User: What chemical problem does this site on the HEPN domain-containing protein from Geoalkalibacter pose for an antibody Fv?

Target: MNAAAHEWLAKAREDLLAVEKLADDDDLTSIAAFHAQQCAEKSLKAVLEAHGQKVPRTHDLVRLNELVQGCVAVECDEDVLGELSTVYLEARYPSDLGLLPHGRPLPSDIARYRQAVKAIYDKISCFLEKP

Starting design: VH: QVQLQQSGPGLVKPSQTLSLTCTVAGGSISSDFYYWSWIRQPAGKGLEWIGRIYYSGSTNYNPSLKSRVTISVDTSKNQFSLRLSSVTAEDTAVYYCARNRLIGGRGLSYMNVWGKGTTVTVSS VL: AIRMTQSPSSLSASVGDRVTITCQASQDIRYAINWYQQKPGKAPKLLIYVLFIMRTGVPSRFSGSGFGTDFTFTISSLQPEDIATYYCQQSFSTSLTFGQGTKLEIK

Structure prediction before any mutation:
């Protein structure tokens, strides 16, 4: 695994740790969701970097997961990846009215996101650490 | 994968009630993540959303059709249905059912699974 | 109800051309827009949801952008299989609405 791929994965691990520390704080669900999105994005980008492929400047996790399938079979519900991808929009386009009824992710959403991104990170970490 | 299987008559006489059913296969209709929508398309024209239902029975209807539309759900049969009363030739269209995925906590939605459509002709 | 107005109503372009379809909302819908492709005799197919997110299997030549009331759907290099009618659809309100559609043909 080259140094750039290792750096992506190391930063993804930091985001995963942030998710785990924030997961039980019902007041910080937006921040926890942001780090979950970043963990998945950086994990997927690490695969592309390790295989000498161009790393696109995108936050679309559905697209990134599709691009890595030729290298590693990362299994995740497309709808979860899509939900996480929309979290980036909330950070870019903040609003006083929030983004429809709740204005932030629910604690049950964070539980789903945590489980999904941990599975993604662990799979990719295992795959890239092989001799 | 989830599939939507449509059924119902393709010919309806004017002033009668159009009735269509959509059966969810490969998944459960009872989910916090989904609304279940009906959409129609007259020949050569655009898509018109009719309405949607949540598995608890909560509905949203297109205001232009609301007085004539009833959407219902039968969770025991994994089905949802459309009734459109007092039909005229203007109701002739292809009718689609669709699964309307919600993004929880934020209210956004999109129709990510569609039935194949049922052509309904309103004619004497 | 929120009205969605697409431009153009029809479009003819050559293979390899950059194609742009626009959609204007009658009020601010922020980024709550989806794009569907419909081939003749088939049900619509979701391509892009929530502004920019591409469904699995959608080619990278497709993209969506915009915010507020003005939105753009782009095919960077038109292919023969892209012949279809394209619809935008807003999900900002509980009364969902589609644009009138854009019919795309190869000349």
């Amino acid at each position: 695994m080259n140094a750039a791929a290792h750096e992506w994965l190391a930063k993804a691990r930091e985001d995963l740790l942030a998710v785990e520390k924030l997961a039980d704080d019902d007041d910080l669900t937006s921040i926890a969701a942001f780090h979950a999105q970043q963990c998945a994005e950086k994990s997927l980008k690490a695969v592309l970097e390790a295989h000498g492929q161009k790393v696109p400047r995108t936050h679309d996790l559905v697209r990134l997961n599709e691009l890595v399938q030729g290298c590693v079979a990362v299994e995740c519900d497309e709808d979860v990846l899509g939900e996480l991808s929309t979290v980036y929009l909330e950070a870019r386009y903040p609003s006083d009215l929030g983004l429809l009824p709740h204005g932030r992710p629910l604690p049950s959403d964070i539980a789903r996101y945590r489980q999904a991104v941990k599975a993604i990170y662990d799979k990719i970490s295992c795959f890239l650490e092989k001799p | 994968q989830v599939q939507l299987q449509q059924s119902g008559p393709g010919l309806v006489k004017p002033s009668q009630t159009l009735s269509l059913t959509c059966t969810v296969a490969g998944g459960s209709i009872s989910s916090d993540f989904y609304y279940w929508s009906w959409i129609r398309q007259p020949a050569g024209k655009g898509l018109e959303w009719i309405g949607r239902i949540y598995y608890s029975g909560s509905t949203n209807y297109n205001p232009s059709l609301k007085s004539r539309v009833t959407i219902s759900v039968d969770t025991s049969k994994n089905q949802f249905s459309l009734r459109l009363s007092s039909v005229t030739a203007e109701d002739t269209a292809v009718y689609y059912c669709a699964r309307n995925r919600l993004i929880g906590g934020r209210g956004l939605s999109y129709m990510n699974v569609w039935g194949k459509g049922t052509t309904v002709t309103v004619s004497s | 109800a929120i009205r969605m107005t697409q431009s153009p109503s029809s479009l003819s372009a050559s293979v390899g051309d950059r194609v742009t379809i626009t959609c204007q909302a009658s009020q601010d819908i922020r980024y709550a827009i989806n794009w569907y492709q419909q081939k003749p005799g088939k049900a619509p197919k979701l391509l892009i949801y929530v502004l920019f997110i591409m469904r699995t299997g959608v080619p990278s030549r497709f993209s969506g952008s915009g915010f507020g009331t003005d939105f753009t759907f782009t095919i960077s290099s038109l292919q023969p299989e892209d012949i279809a009618t394209y619809y935008c659809q807003q999900s900002f309100s509980t009364s969902l609405t589609f644009g009138q559609g854009t019919k795309l043909e190869i000349k």

Reply: The site is largely helical and rich in carboxylates, with arginines and nonpolar patches among them. A binder has to cover that surface while compensating the charged groups for the water they lose.

All structures and binding effects here are computational predictions, with no experimental measurements behind them. Numbering runs sequentially along each chain.

User: What happens with heavy Arg101 to Tyr together with light Thr56 to Val?

Reply: The modelled interaction gets stronger, making this the best design so far. Heavy Arg101 forms a salt bridge with target Glu83 but sits near the like charge of target Arg112. Tyrosine removes that repulsion, rests against target Asp79 and Glu83, and hydrogen-bonds to the latter. Light Val56 keeps the backbone hydrogen bond to target Glu78 and trades threonine's side-chain bond for packing. Either mutation could account for the gain.

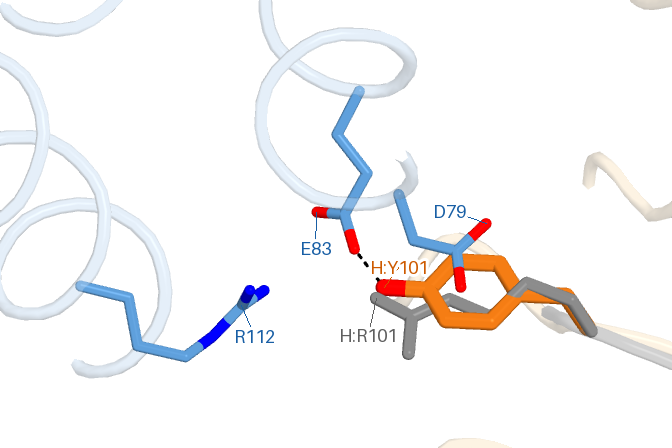
Heavy Arg101 to Tyr near target Asp79, Glu83 and Arg112, with the old side chain gray, the new one orange and target residues blue. Throughout, dashed lines are the polar contacts of just the one model drawn; a bond that most other predictions lack is treated as absent in the text.

User: And heavy Phe33 to Leu?

Reply: This weakens the predicted interaction. Both side chains touch target Arg112, but a flat aromatic ring probably suits arginine better than a branched aliphatic group does.

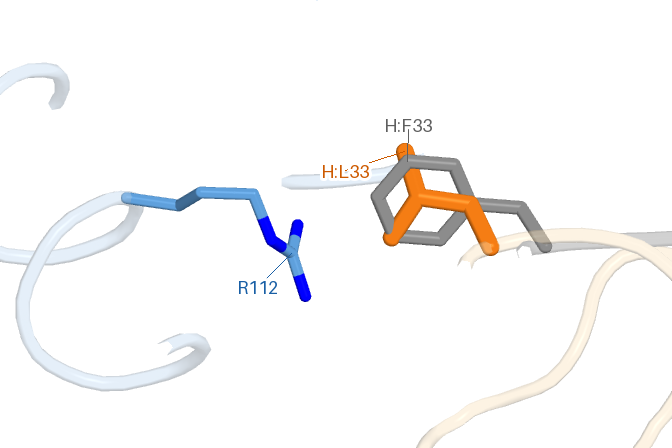
Heavy Phe33 to Leu beside target Arg112.

User: What about heavy Gly105 to Asn, in CDR-H3?

Reply: The modelled interaction is essentially unchanged, so glycine stays. Its backbone hydrogen bond to target Gly103 gives way to asparagine's contact with target Pro105 and hydrogen bond to Asp109. Heavy Arg99 gains a salt bridge to target Asp79, while heavy Tyr101 loses its packing against target Glu83. These exchanges seem to cancel.

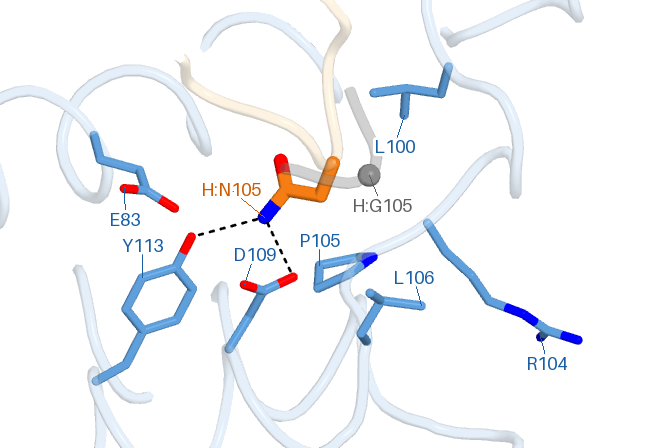
Heavy Gly105 to Asn, with target residues including Arg104, Pro105 and Asp109.

User: How does light Phe52 to Leu fare?

Reply: The variant has a weaker modelled interaction. The CDR-L2 phenylalanine spans target Asp60 and Leu89, whereas leucine reaches only Leu89. Light Arg30 also loses its hydrogen bond to the backbone of target Tyr93. The ring's breadth appears useful here.

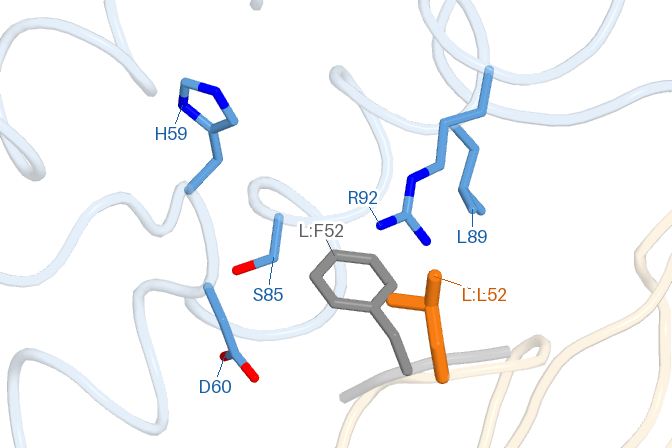
Light Phe52 to Leu near target His59, Asp60 and Leu89.

User: Suppose light Tyr49 to Val is combined with light Ser93 to Gly.

Reply: The modelled interaction becomes much weaker. Light Tyr49, a framework residue, lies against target Gly82, where the absence of a side chain lets a ring come close. Valine makes no lasting contact, and light Phe52 and Met54 lose contacts with target Asp60, despite some gains elsewhere. Light position 93 has no persistent target contact either way. Losing the ring is a plausible cause, but the glycine could also disturb CDR-L3.

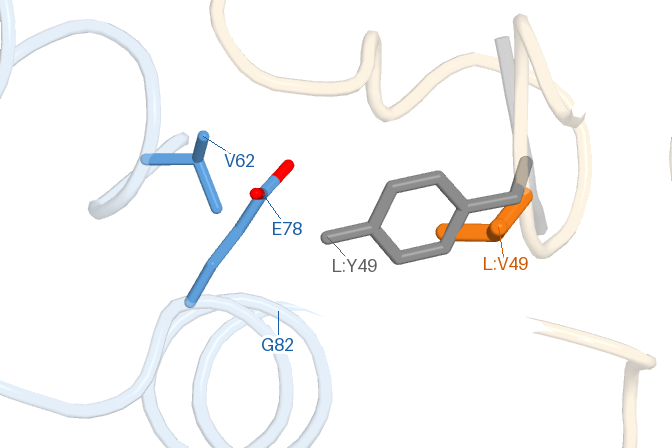
Light Tyr49 to Val near target Val62, Glu78 and Gly82.

User: What does heavy Tyr101 to Ser do?

Reply: It sharply weakens the modelled interaction. Serine only grazes target Asp79, losing tyrosine's packing and its hydrogen bond to target Glu83. Since serine is also neutral, avoiding repulsion is apparently not enough: the position seems to need reach and bulk.

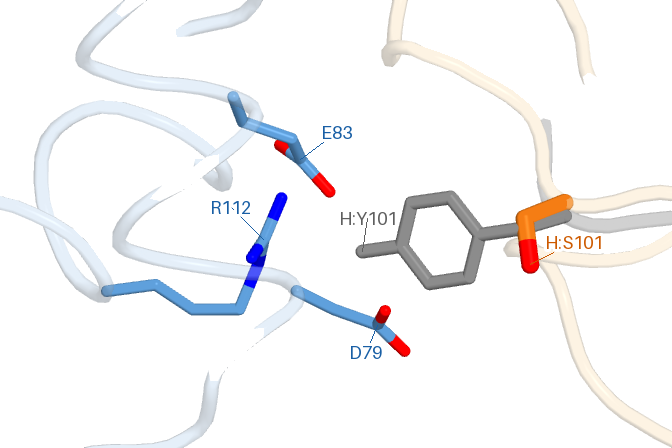
Heavy Tyr101 to Ser beside target Asp79, Glu83 and Arg112.

User: And heavy Phe33 to Val?

Reply: Predicted binding is weaker. Valine fails to maintain phenylalanine's contact with target Arg112. Leucine keeps that contact and still falls short, which suggests that the aromatic face matters as well as length.

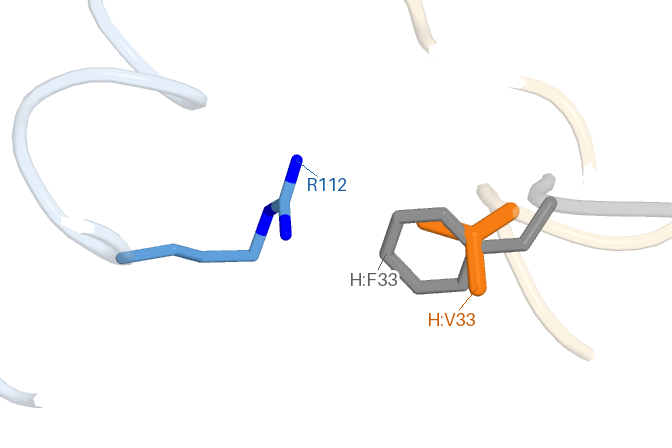
Heavy Phe33 to Val beside target Arg112.

User: What follows from light Val50 to Ser?

Reply: A weaker modelled interaction. Serine retains valine's contact with target Thr86 and adds a hydrogen bond to it, while heavy Tyr101 loses its packing against target Glu83. The new bond may not repay the loss of nonpolar surface and the cost of taking a hydroxyl out of water.

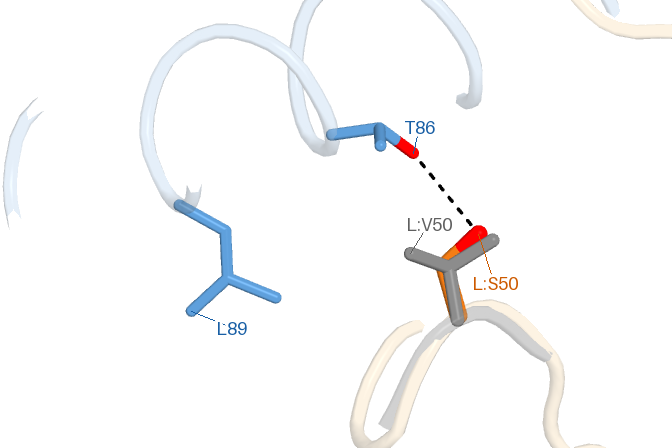
Light Val50 to Ser near target Thr86 and Leu89.

User: How about heavy Gly104 to Arg?

Reply: The modelled interaction strengthens, and this variant becomes the best design so far. Glycine just brushes target Asp109. Arginine forms a salt bridge with it, hydrogen-bonds to target Ser108 and lies along target Leu106. Heavy Arg106 also gains contact with target Pro105, and light Val56 with target Glu66. Together these seem to outweigh placing a positive charge near target Arg112.

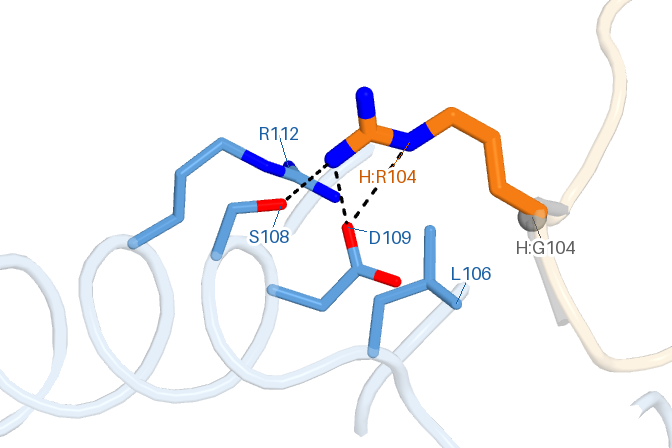
Heavy Gly104 to Arg among target Leu106, Ser108, Asp109 and Arg112.

User: What happens with light Phe52 to Tyr?

Reply: Predicted strength stays about level, so phenylalanine remains. Tyrosine preserves the contacts with target Asp60 and Leu89, touches His59 and hydrogen-bonds to the Ser85 backbone, while heavy Asn112 loses a hydrogen bond to target Asp79. Taken with the leucine variant, this suggests that the ring matters and the hydroxyl is optional.

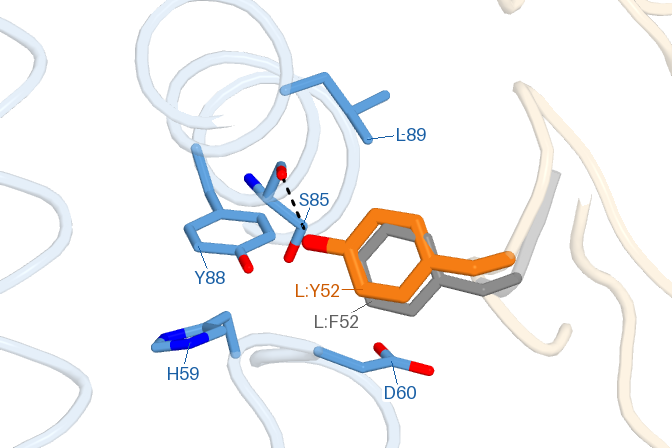
Light Phe52 to Tyr near target His59, Asp60, Ser85 and Leu89.

User: And light Arg30 to Ser with light Tyr31 to Phe?

Reply: The pair makes little difference to the modelled interaction and is not carried forward. Serine gives up arginine's salt bridge to target Glu90 and hydrogen bond to the target Tyr93 backbone. Phenylalanine loses tyrosine's hydrogen bond to Glu90 and its contact with Tyr93, but touches target Leu89 and Glu90. Those polar bonds may add little over bonding to water, though the two mutations could mask each other.

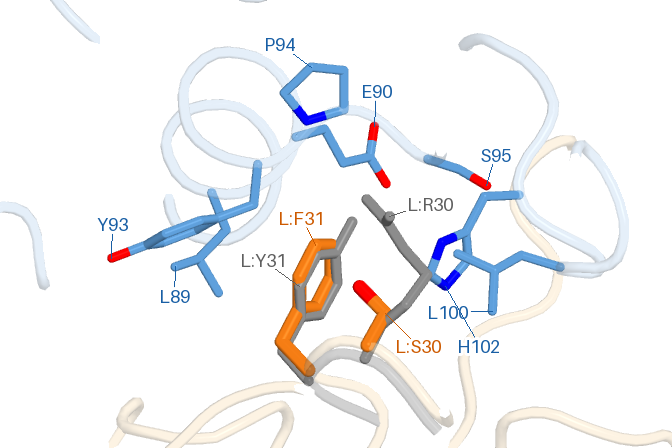
Light Arg30 to Ser and Tyr31 to Phe near target Leu89, Glu90 and Tyr93.

User: What about heavy Gly105 to Leu?

Reply: Here the modelled interaction gets far weaker. Leucine touches target Pro105 but loses glycine's backbone hydrogen bonds to target Gly103 and Arg104. Next door, heavy Arg104 lets go of target Leu106 and Ser108. Asparagine is tolerated before that arginine is introduced, so glycine may not be essential, but a bulky nonpolar group seems to unsettle the loop without offering a replacement bond.

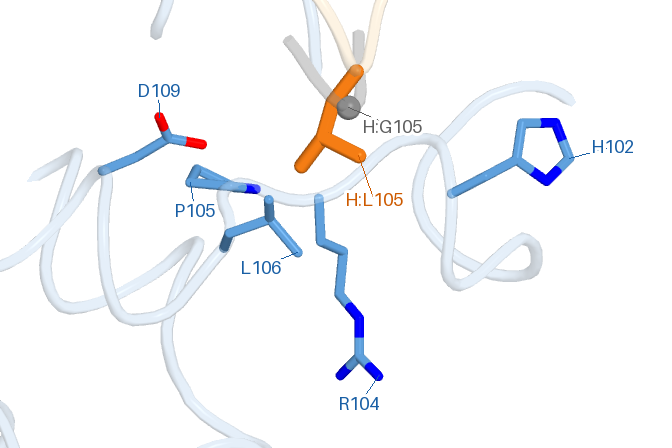
Heavy Gly105 to Leu, with target residues including Arg104, Pro105 and Leu106.

User: How does light Met54 to His turn out?

Reply: It gives a stronger modelled interaction and is now the best design so far. Methionine rests against target Arg63 and bonds to target Asp60 through its backbone. Histidine drops the Arg63 contact, keeps the backbone bond and adds a side-chain hydrogen bond to Asp60. Light Ile53 loses contact with that aspartate, so the carboxylate exchanges a nonpolar neighbor for a polar partner, which probably suits it better.

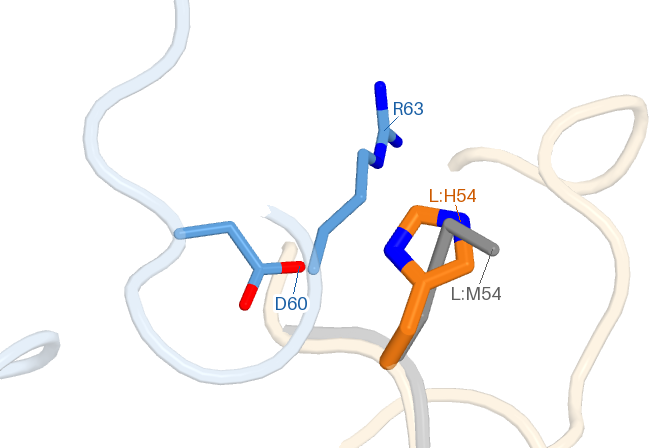
Light Met54 to His beside target Asp60 and Arg63.

User: And light Arg55 to Gln?

Reply: The modelled interaction hardly shifts, and arginine is retained. Glutamine loses the salt bridge to target Glu78. Hydrogen bonds from the light Val56 backbone to Glu78 and from heavy Tyr110 to target Asp79 also disappear. The contacts do not explain why this costs so little.

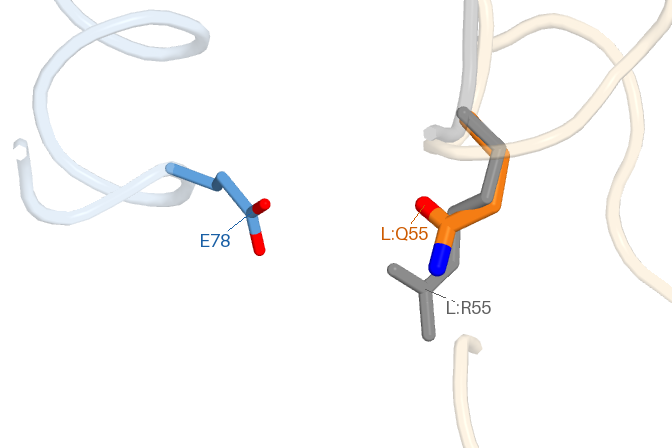
Light Arg55 to Gln beside target Glu78.

User: Which design is best overall?

Reply: The one carrying heavy Arg101 to Tyr, heavy Gly104 to Arg, light Met54 to His and light Thr56 to Val. Its modelled interaction is much stronger than that of the starting design, and its interface is predicted with confidence.

Final design: VH: QVQLQQSGPGLVKPSQTLSLTCTVAGGSISSDFYYWSWIRQPAGKGLEWIGRIYYSGSTNYNPSLKSRVTISVDTSKNQFSLRLSSVTAEDTAVYYCARNYLIRGRGLSYMNVWGKGTTVTVSS VL: AIRMTQSPSSLSASVGDRVTITCQASQDIRYAINWYQQKPGKAPKLLIYVLFIHRVGVPSRFSGSGFGTDFTFTISSLQPEDIATYYCQQSFSTSLTFGQGTKLEIK

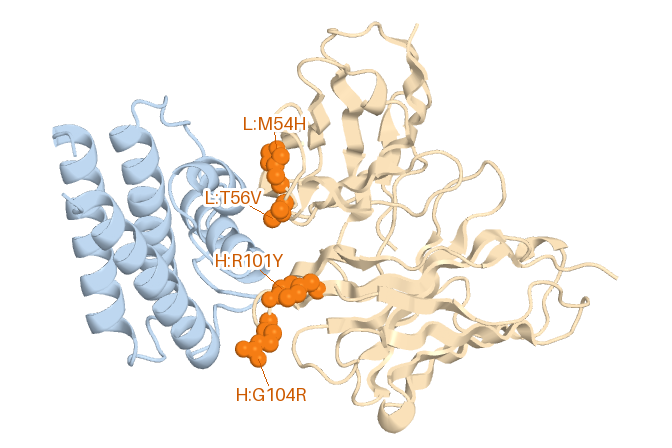
The whole final complex, with the target pale blue, the binder pale orange and side chains that differ from the start as orange spheres.

User: So what does this target want from a binder?

Reply: The predictions favor an interface carried largely by CDR-H3 and CDR-L2, with aromatic rings at heavy 33 against target Arg112, heavy 101 across target Asp79 and Glu83, and light 52 over target Asp60 and Leu89. Light Tyr49 against target Gly82 probably belongs with them, though the evidence comes from a double mutation.

They also favor a long cationic side chain at heavy 104 for target Asp109, histidine at light 54 for target Asp60, and nonpolar valine at light 50 against target Thr86. Light Val56 is compatible, but its own contribution is unresolved.

They argue against replacing those rings with smaller side chains, putting serine at light 50 or crowding heavy 105 with leucine. The salt bridges from light Arg30 and Arg55 appear dispensable, so a charge pair or an extra hydrogen bond is no guarantee of stronger predicted binding.